Interviewer: The starting design is a 76-residue minibinder against ribosomal RNA large subunit methyltransferase H.

Target: MKIRILTIGQKMPAWVLTGFEDYFKRIQPFVQTQVIELPMAKRGKNDSDADILKYCQIEGESILAALKPNEVLIALEVGGRELSTEKLADTMKSWMLEGHDIALAIGGPDGLSDQVRKAAAWHWSLSKLTMPHPMVRILLIEQLYRAMSINHNHPYHRA

Starting design: GSVTLTPEEKAELERIMERLANIMRKAARYGLGSDRDKRLFRYLMRKERELSPEEFYAFLNRYREDFMYGEIDDDQ

Predicted structure:
Amino acid sequence: MKIRILTIGQKMPAWVLTGFEDYFKRIQPFVQTQVIELPMAKRGKNDSDADILKYCQIEGESILAALKPNEVLIALEVGGRELSTEKLADTMKSWMLEGHDIALAIGGPDGLSDQVRKAAAWHWSLSKLTMPHPMVRILLIEQLYRAMSINHNHPYHRA
Amino acid sequence: GSVTLTPEEKAELERIMERLANIMRKAARYGLGSDRDKRLFRYLMRKERELSPEEFYAFLNRYREDFMYGEIDDDQ
């Protein structure tokens, strides 16, 4: 099993990268994980709802174009299913047993397009709150690492 | 802002910020991150203490990518 994080936005702030990179390195012995950063569509000052939908569509096309043929796509969005760390650990164990490759999609500032949501096998919510997308990345990688710590009985999950 | 948060949403925001604070304190103990990044994170934590939960949530979302990246483009 390989996990690819497909995320809109090509630069993380250095402080986010610092926190993210620690967990990104720690998870590699448990599961191969990659990050694919994709361009964010340029926003204007007074964008209409139609403009915002267009930006999401452009970003969504990039996400879908980056998918590999045999990946199971999972959309990260506020409206998705919330998972406990234990349930996430069980889900990841199932992915490994079934031999699935996983693509986790993180949208830009205005979320994911309908096209991405329809292509996803299911939708996952890290939080009911809309958060700045650099925070989503660090929260995601820490949650994945915590879940893999459960599956490998590593003391991290008890902290 | 004028956003109203439910008690559940306020608790969720507190949990998220506590998790981020723990992650960043670990990184700082290892000498990771620039002095600018450390100042930005301390600024975020100060705003969390100074503002109501609704004001802080609006602050985060008003300065989404621009704030989180901090003047990165200006530092090149």

How does it sit?

Designer: All structures and binding effects here are computed predictions, not laboratory measurements. The binder's first helix lies along target Leu129, Met131, Met135, Ile138 and Leu139, and forms a salt bridge with target Glu142. Its second helix gathers around target Trp15, and its third reaches target Thr130, Pro132, Pro134 and Pro13.

Interviewer: What does changing binder leucine 32 to valine, in a loop, do?

Designer: It is predicted to be harmless. Leucine only grazes target Thr18, while valine rests against it, but other contacts come and go with no net benefit. Leucine stays.

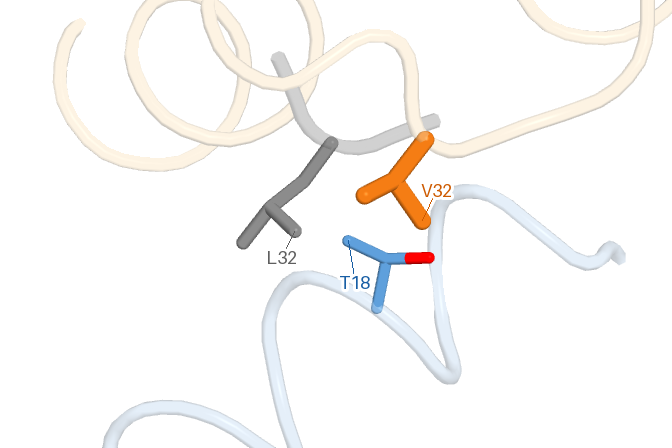
Leucine 32 to valine beside target Thr18, with the old side chain gray, the new one orange and target residues blue. Dashes in these pictures mark polar contacts in a single prediction; the text goes by what most predictions agree on, which may be fewer bonds.

Interviewer: And aspartate 37 to leucine in the second helix, with methionine 68 to tryptophan in the third?

Designer: That mutant ranks about the same. Binder Leu37 still touches target Trp15 but loses aspartate's hydrogen bond to its backbone. Binder Trp68 leaves target Pro13 and spreads over Trp15, Pro132, Pro134 and Met135. Gains and losses may cancel, and neither replacement is kept.

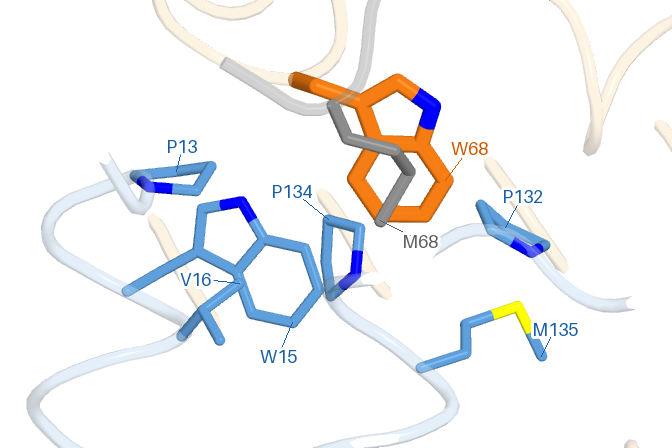
Methionine 68 to tryptophan, with target Pro13, Trp15, Pro132, Pro134 and Met135.

Interviewer: What about glutamate 8 to glutamine with glutamate 12 to tyrosine, in the first helix?

Designer: Predicted binding is far weaker. Binder Glu12 hydrogen-bonds to target Ser127 and lies against Leu129, whereas binder Glu8 hardly reaches target Lys128. That makes position 12 the likelier cause, but the replacements come together, and the mutant cannot be placed reliably.

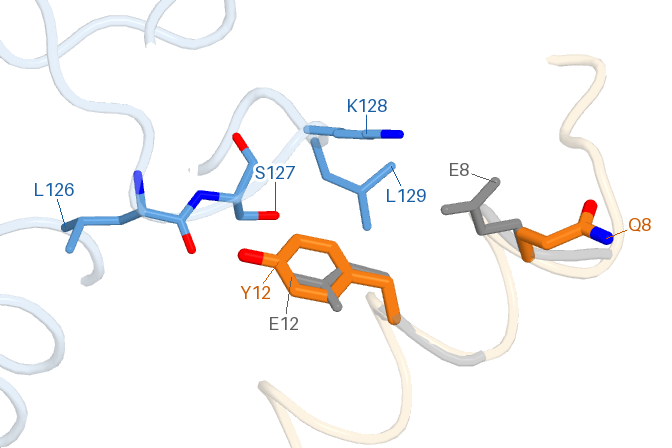
Glutamate 12 to tyrosine and glutamate 8 to glutamine, overlaid on the earlier pose beside target Ser127, Lys128 and Leu129.

Interviewer: Tyrosine 57 to isoleucine, in the third helix?

Designer: It scores far below the working design. Binder Tyr57 rests on target Leu129 and Thr130 and hydrogen-bonds to the Thr130 backbone. The mutant's pose is uncertain, but isoleucine lacks both the reach and the hydroxyl, which plausibly explains the drop.

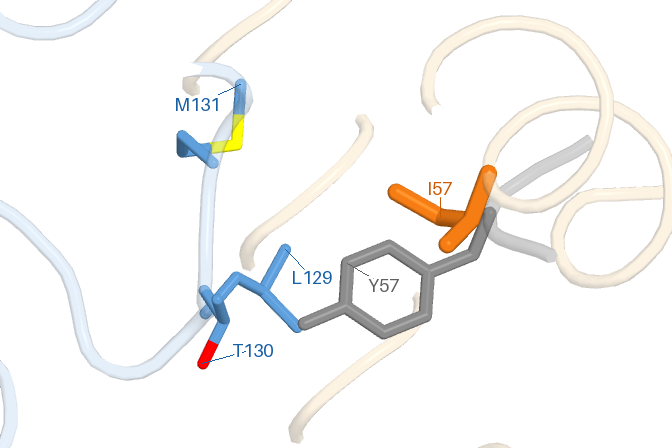
Tyrosine 57 to isoleucine, with target Leu129, Thr130 and Met131.

Interviewer: How does leucine 20 to arginine fare, in the first helix?

Designer: The predicted effect is strongly negative. Binder Leu20 sits against target Met135 and Leu139, a greasy surface where burying a charge is probably costly. No dependable pose emerges for arginine, and the starting design remains the working design.

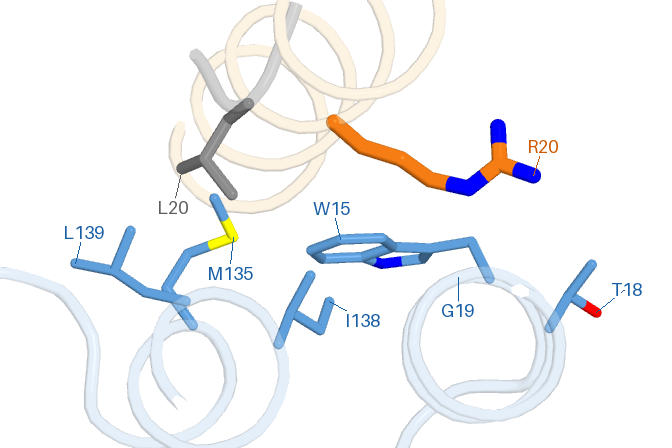
Leucine 20 to arginine, with target Trp15, Met135, Ile138 and Leu139.

Interviewer: Further along that helix, tyrosine 30 to arginine?

Designer: Predicted binding is stronger. Tyrosine only brushes target Arg26, whereas arginine forms a salt bridge with target Asp22. It also lies against Arg26, but the attraction apparently outweighs having a like charge nearby. Arg30 joins the working design.

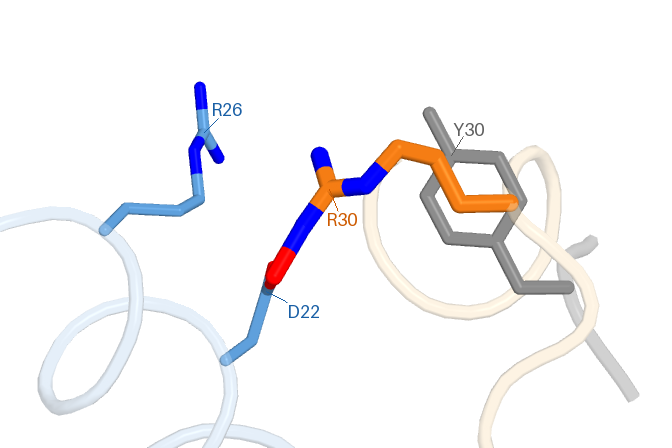
Tyrosine 30 to arginine, with target Asp22 and Arg26.

Interviewer: What about leucine 20 to tyrosine with aspartate 37 to methionine?

Designer: This mutant ranks far worse, with no trustworthy pose. In the working design, binder Leu20 fits against target Met135, Ile138 and Leu139, while binder Asp37 hydrogen-bonds to target Thr18. Tyrosine may be too bulky, and methionine gives up the carboxylate, but their effects cannot be separated.

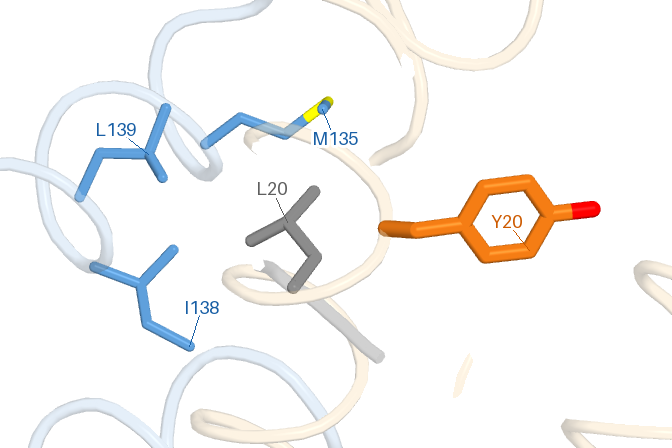
Leucine 20 to tyrosine, overlaid on the earlier pose beside target Met135, Ile138 and Leu139.

Interviewer: Glutamate 9 to aspartate, early in the first helix?

Designer: It is predicted to be harmful. Aspartate keeps the charge on a shorter side chain, and both residues touch target Leu129, so the contacts do not explain the loss.

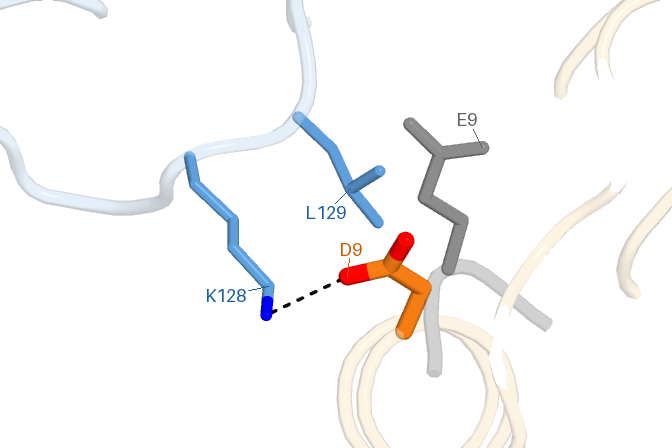
Glutamate 9 to aspartate, with target Lys128 and Leu129.

Interviewer: And isoleucine 16 to alanine, in the same helix?

Designer: Predicted binding is much weaker. Alanine still touches target Met131, as isoleucine does, but nearby binder Leu20 loses target Leu139. A lone methyl group probably leaves this hydrophobic patch underfilled. Isoleucine stays.

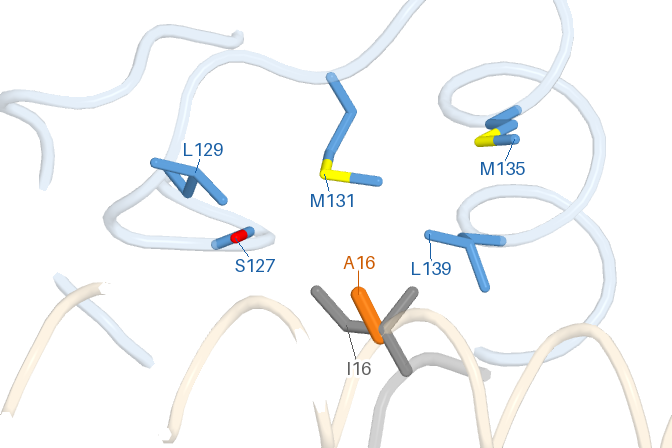
Isoleucine 16 to alanine, with target Leu129, Met131, Met135 and Leu139.

Interviewer: What of lysine 26 to asparagine in the first helix, with leucine 40 to glutamine in the second?

Designer: The pair scores above the working design, and both are carried forward. Binder Lys26 sits near the like charge of target Arg146, while neutral asparagine merely skims target Tyr23. Binder Gln40 keeps leucine's contact with target Trp15, and binder Ile23 gains target Gly19. Relief of repulsion is a reasonable guess, though neither replacement can be credited alone.

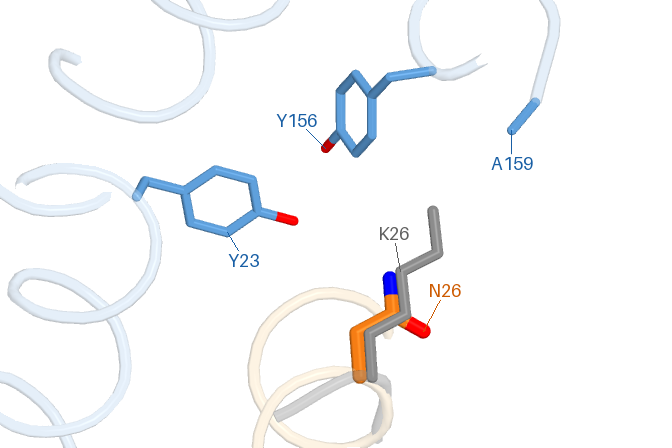
Lysine 26 to asparagine, with target Tyr23, Tyr156 and Ala159.

Interviewer: Isoleucine 23 to phenylalanine with arginine 30 to glutamate, both in the first helix?

Designer: Together they are predicted to be very harmful. Binder Phe23 keeps target Gly19, Tyr23 and Ile138 but loses Glu142. Binder Glu30 pairs with target Arg26, giving up the bridge to Asp22. Binder Arg19 and Leu20 also lose target Leu139, although binder Ile16 picks it up. The ring may disturb the helix's fit, or the charge reversal may be responsible, or both.

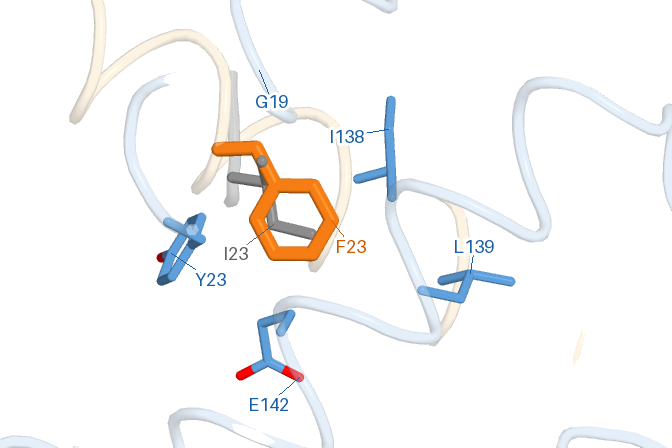
Isoleucine 23 to phenylalanine, with target Gly19, Tyr23, Ile138 and Glu142.

Interviewer: Arginine 42 to serine, in the second helix?

Designer: The predicted effect is neutral. Neither side chain makes lasting contact with the target, which probably explains the indifference. Arginine stays.

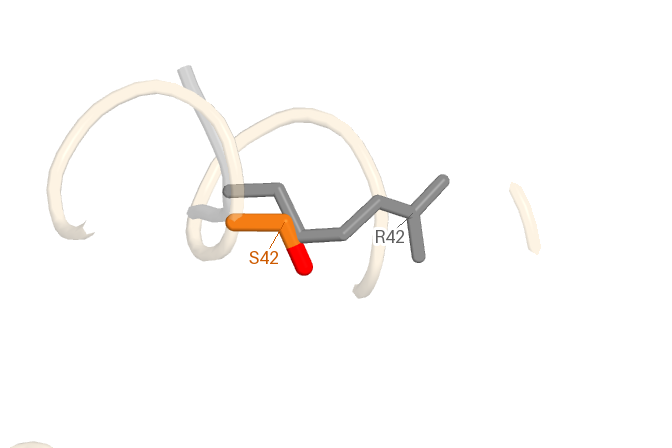
Arginine 42 to serine, with no target residue close enough to draw.

Interviewer: How about glutamate 9 to histidine, with leucine 60 to methionine in the third helix?

Designer: The mutant scores about level with the working design. Binder His9 keeps target Leu129 and adds Lys128, while binder Met60 keeps target Met135 and adds Pro132. The extra contacts bring no evident advantage, and neither replacement is adopted.

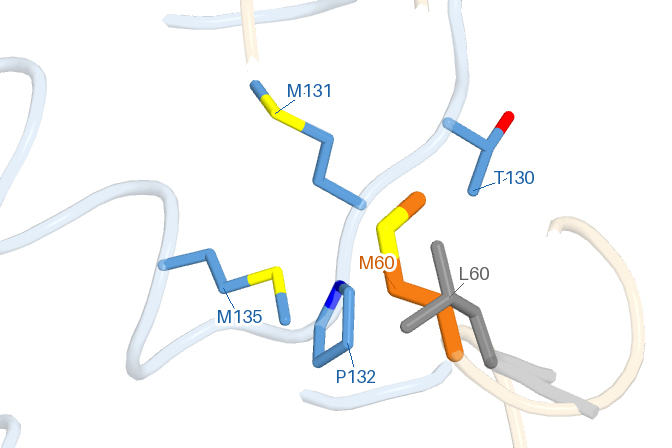
Leucine 60 to methionine, with target Thr130, Met131, Pro132 and Met135.

Interviewer: Back in the first helix, asparagine 26 to aspartate?

Designer: Predicted binding is essentially unchanged. Where asparagine hardly meets the target, aspartate forms a salt bridge with target Arg26 but also approaches target Asp22. Attraction and repulsion may offset each other. Asparagine stays.

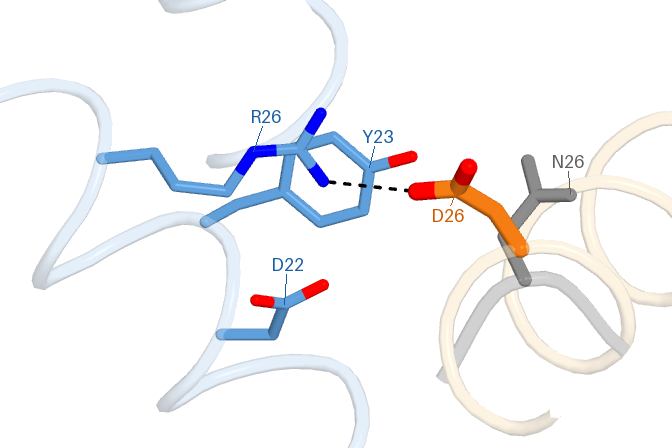
Asparagine 26 to aspartate, with target Asp22, Tyr23 and Arg26.

Interviewer: Arginine 64 to phenylalanine, in the third helix?

Designer: That is predicted to be helpful. Arginine touches target Pro132, whereas phenylalanine settles among target Pro13, Trp15, Val16, Pro132, Pro134 and Met135. An aromatic ring likely suits this nonpolar hollow better than a charge does. Binder Tyr63 and Phe67 also gain contact with target Pro13 and Met12, respectively. Phe64 enters the working design.

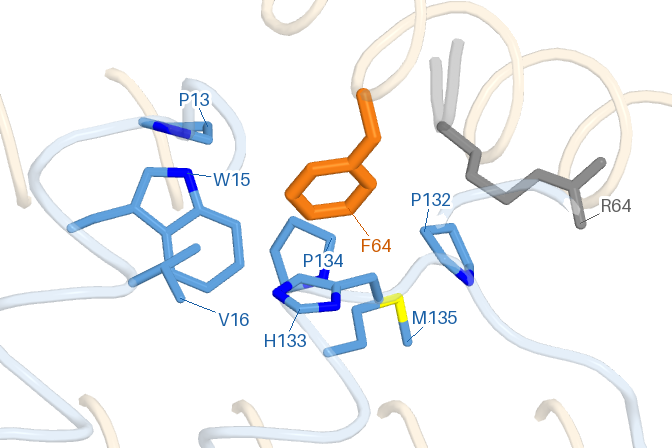
Arginine 64 to phenylalanine, with target Pro13, Trp15, Val16, Pro132, Pro134 and Met135.

Interviewer: And asparagine 26 to threonine?

Designer: It ranks about the same. Threonine only skirts target Asp22, Tyr23 and Arg26, remaining as peripheral as asparagine, so it is not kept.

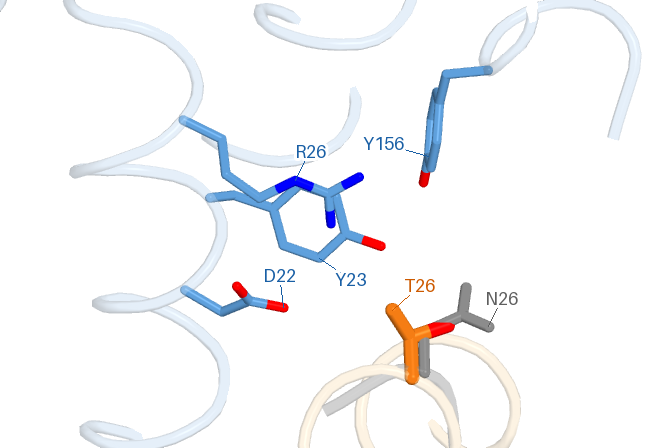
Asparagine 26 to threonine, with target Asp22, Tyr23, Arg26 and Tyr156.

Interviewer: Which design ranks best overall?

Designer: The one combining tyrosine 30 to arginine, lysine 26 to asparagine, leucine 40 to glutamine and arginine 64 to phenylalanine. It ranks far better than the start, and its interface is predicted with confidence.

Its sequence is: GSVTLTPEEKAELERIMERLANIMRNAARRGLGSDRDKRQFRYLMRKERELSPEEFYAFLNRYFEDFMYGEIDDDQ

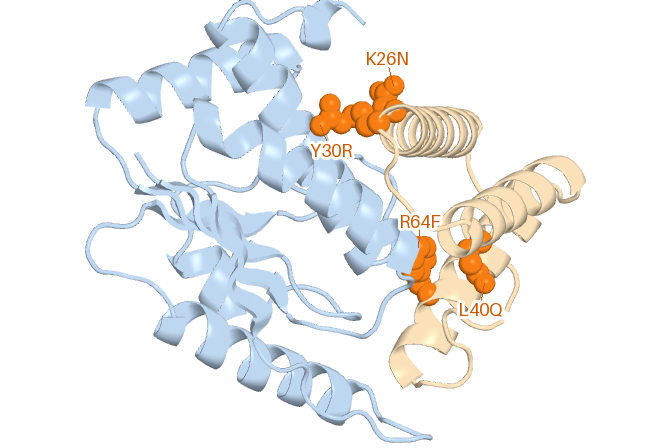
The whole final complex, with the target pale blue, the binder pale orange and side chains that differ from the start as orange spheres.

Interviewer: So what does this target want from a binder?

Designer: The predictions favor well-fitted hydrophobic side chains at the center: binder Ile16 and Leu20 on the patch around target Met131, Met135 and Leu139, and an aromatic ring at binder position 64 beside target Trp15 and the prolines. Around that core they favor binder Tyr57, bonding to the target Thr130 backbone, and a positive charge at binder position 30, facing target Asp22. Binder Glu12 and Ile23 look worth keeping, as does avoiding lysine at 26, though that evidence comes from paired replacements.

Binder positions 32 and 42 tolerate the replacements tried, and 26 accepts asparagine, aspartate or threonine alike. The predictions argue against arginine at 20, and possibly a bulky ring there, and against shortening the side chains at 9, 16 or 57.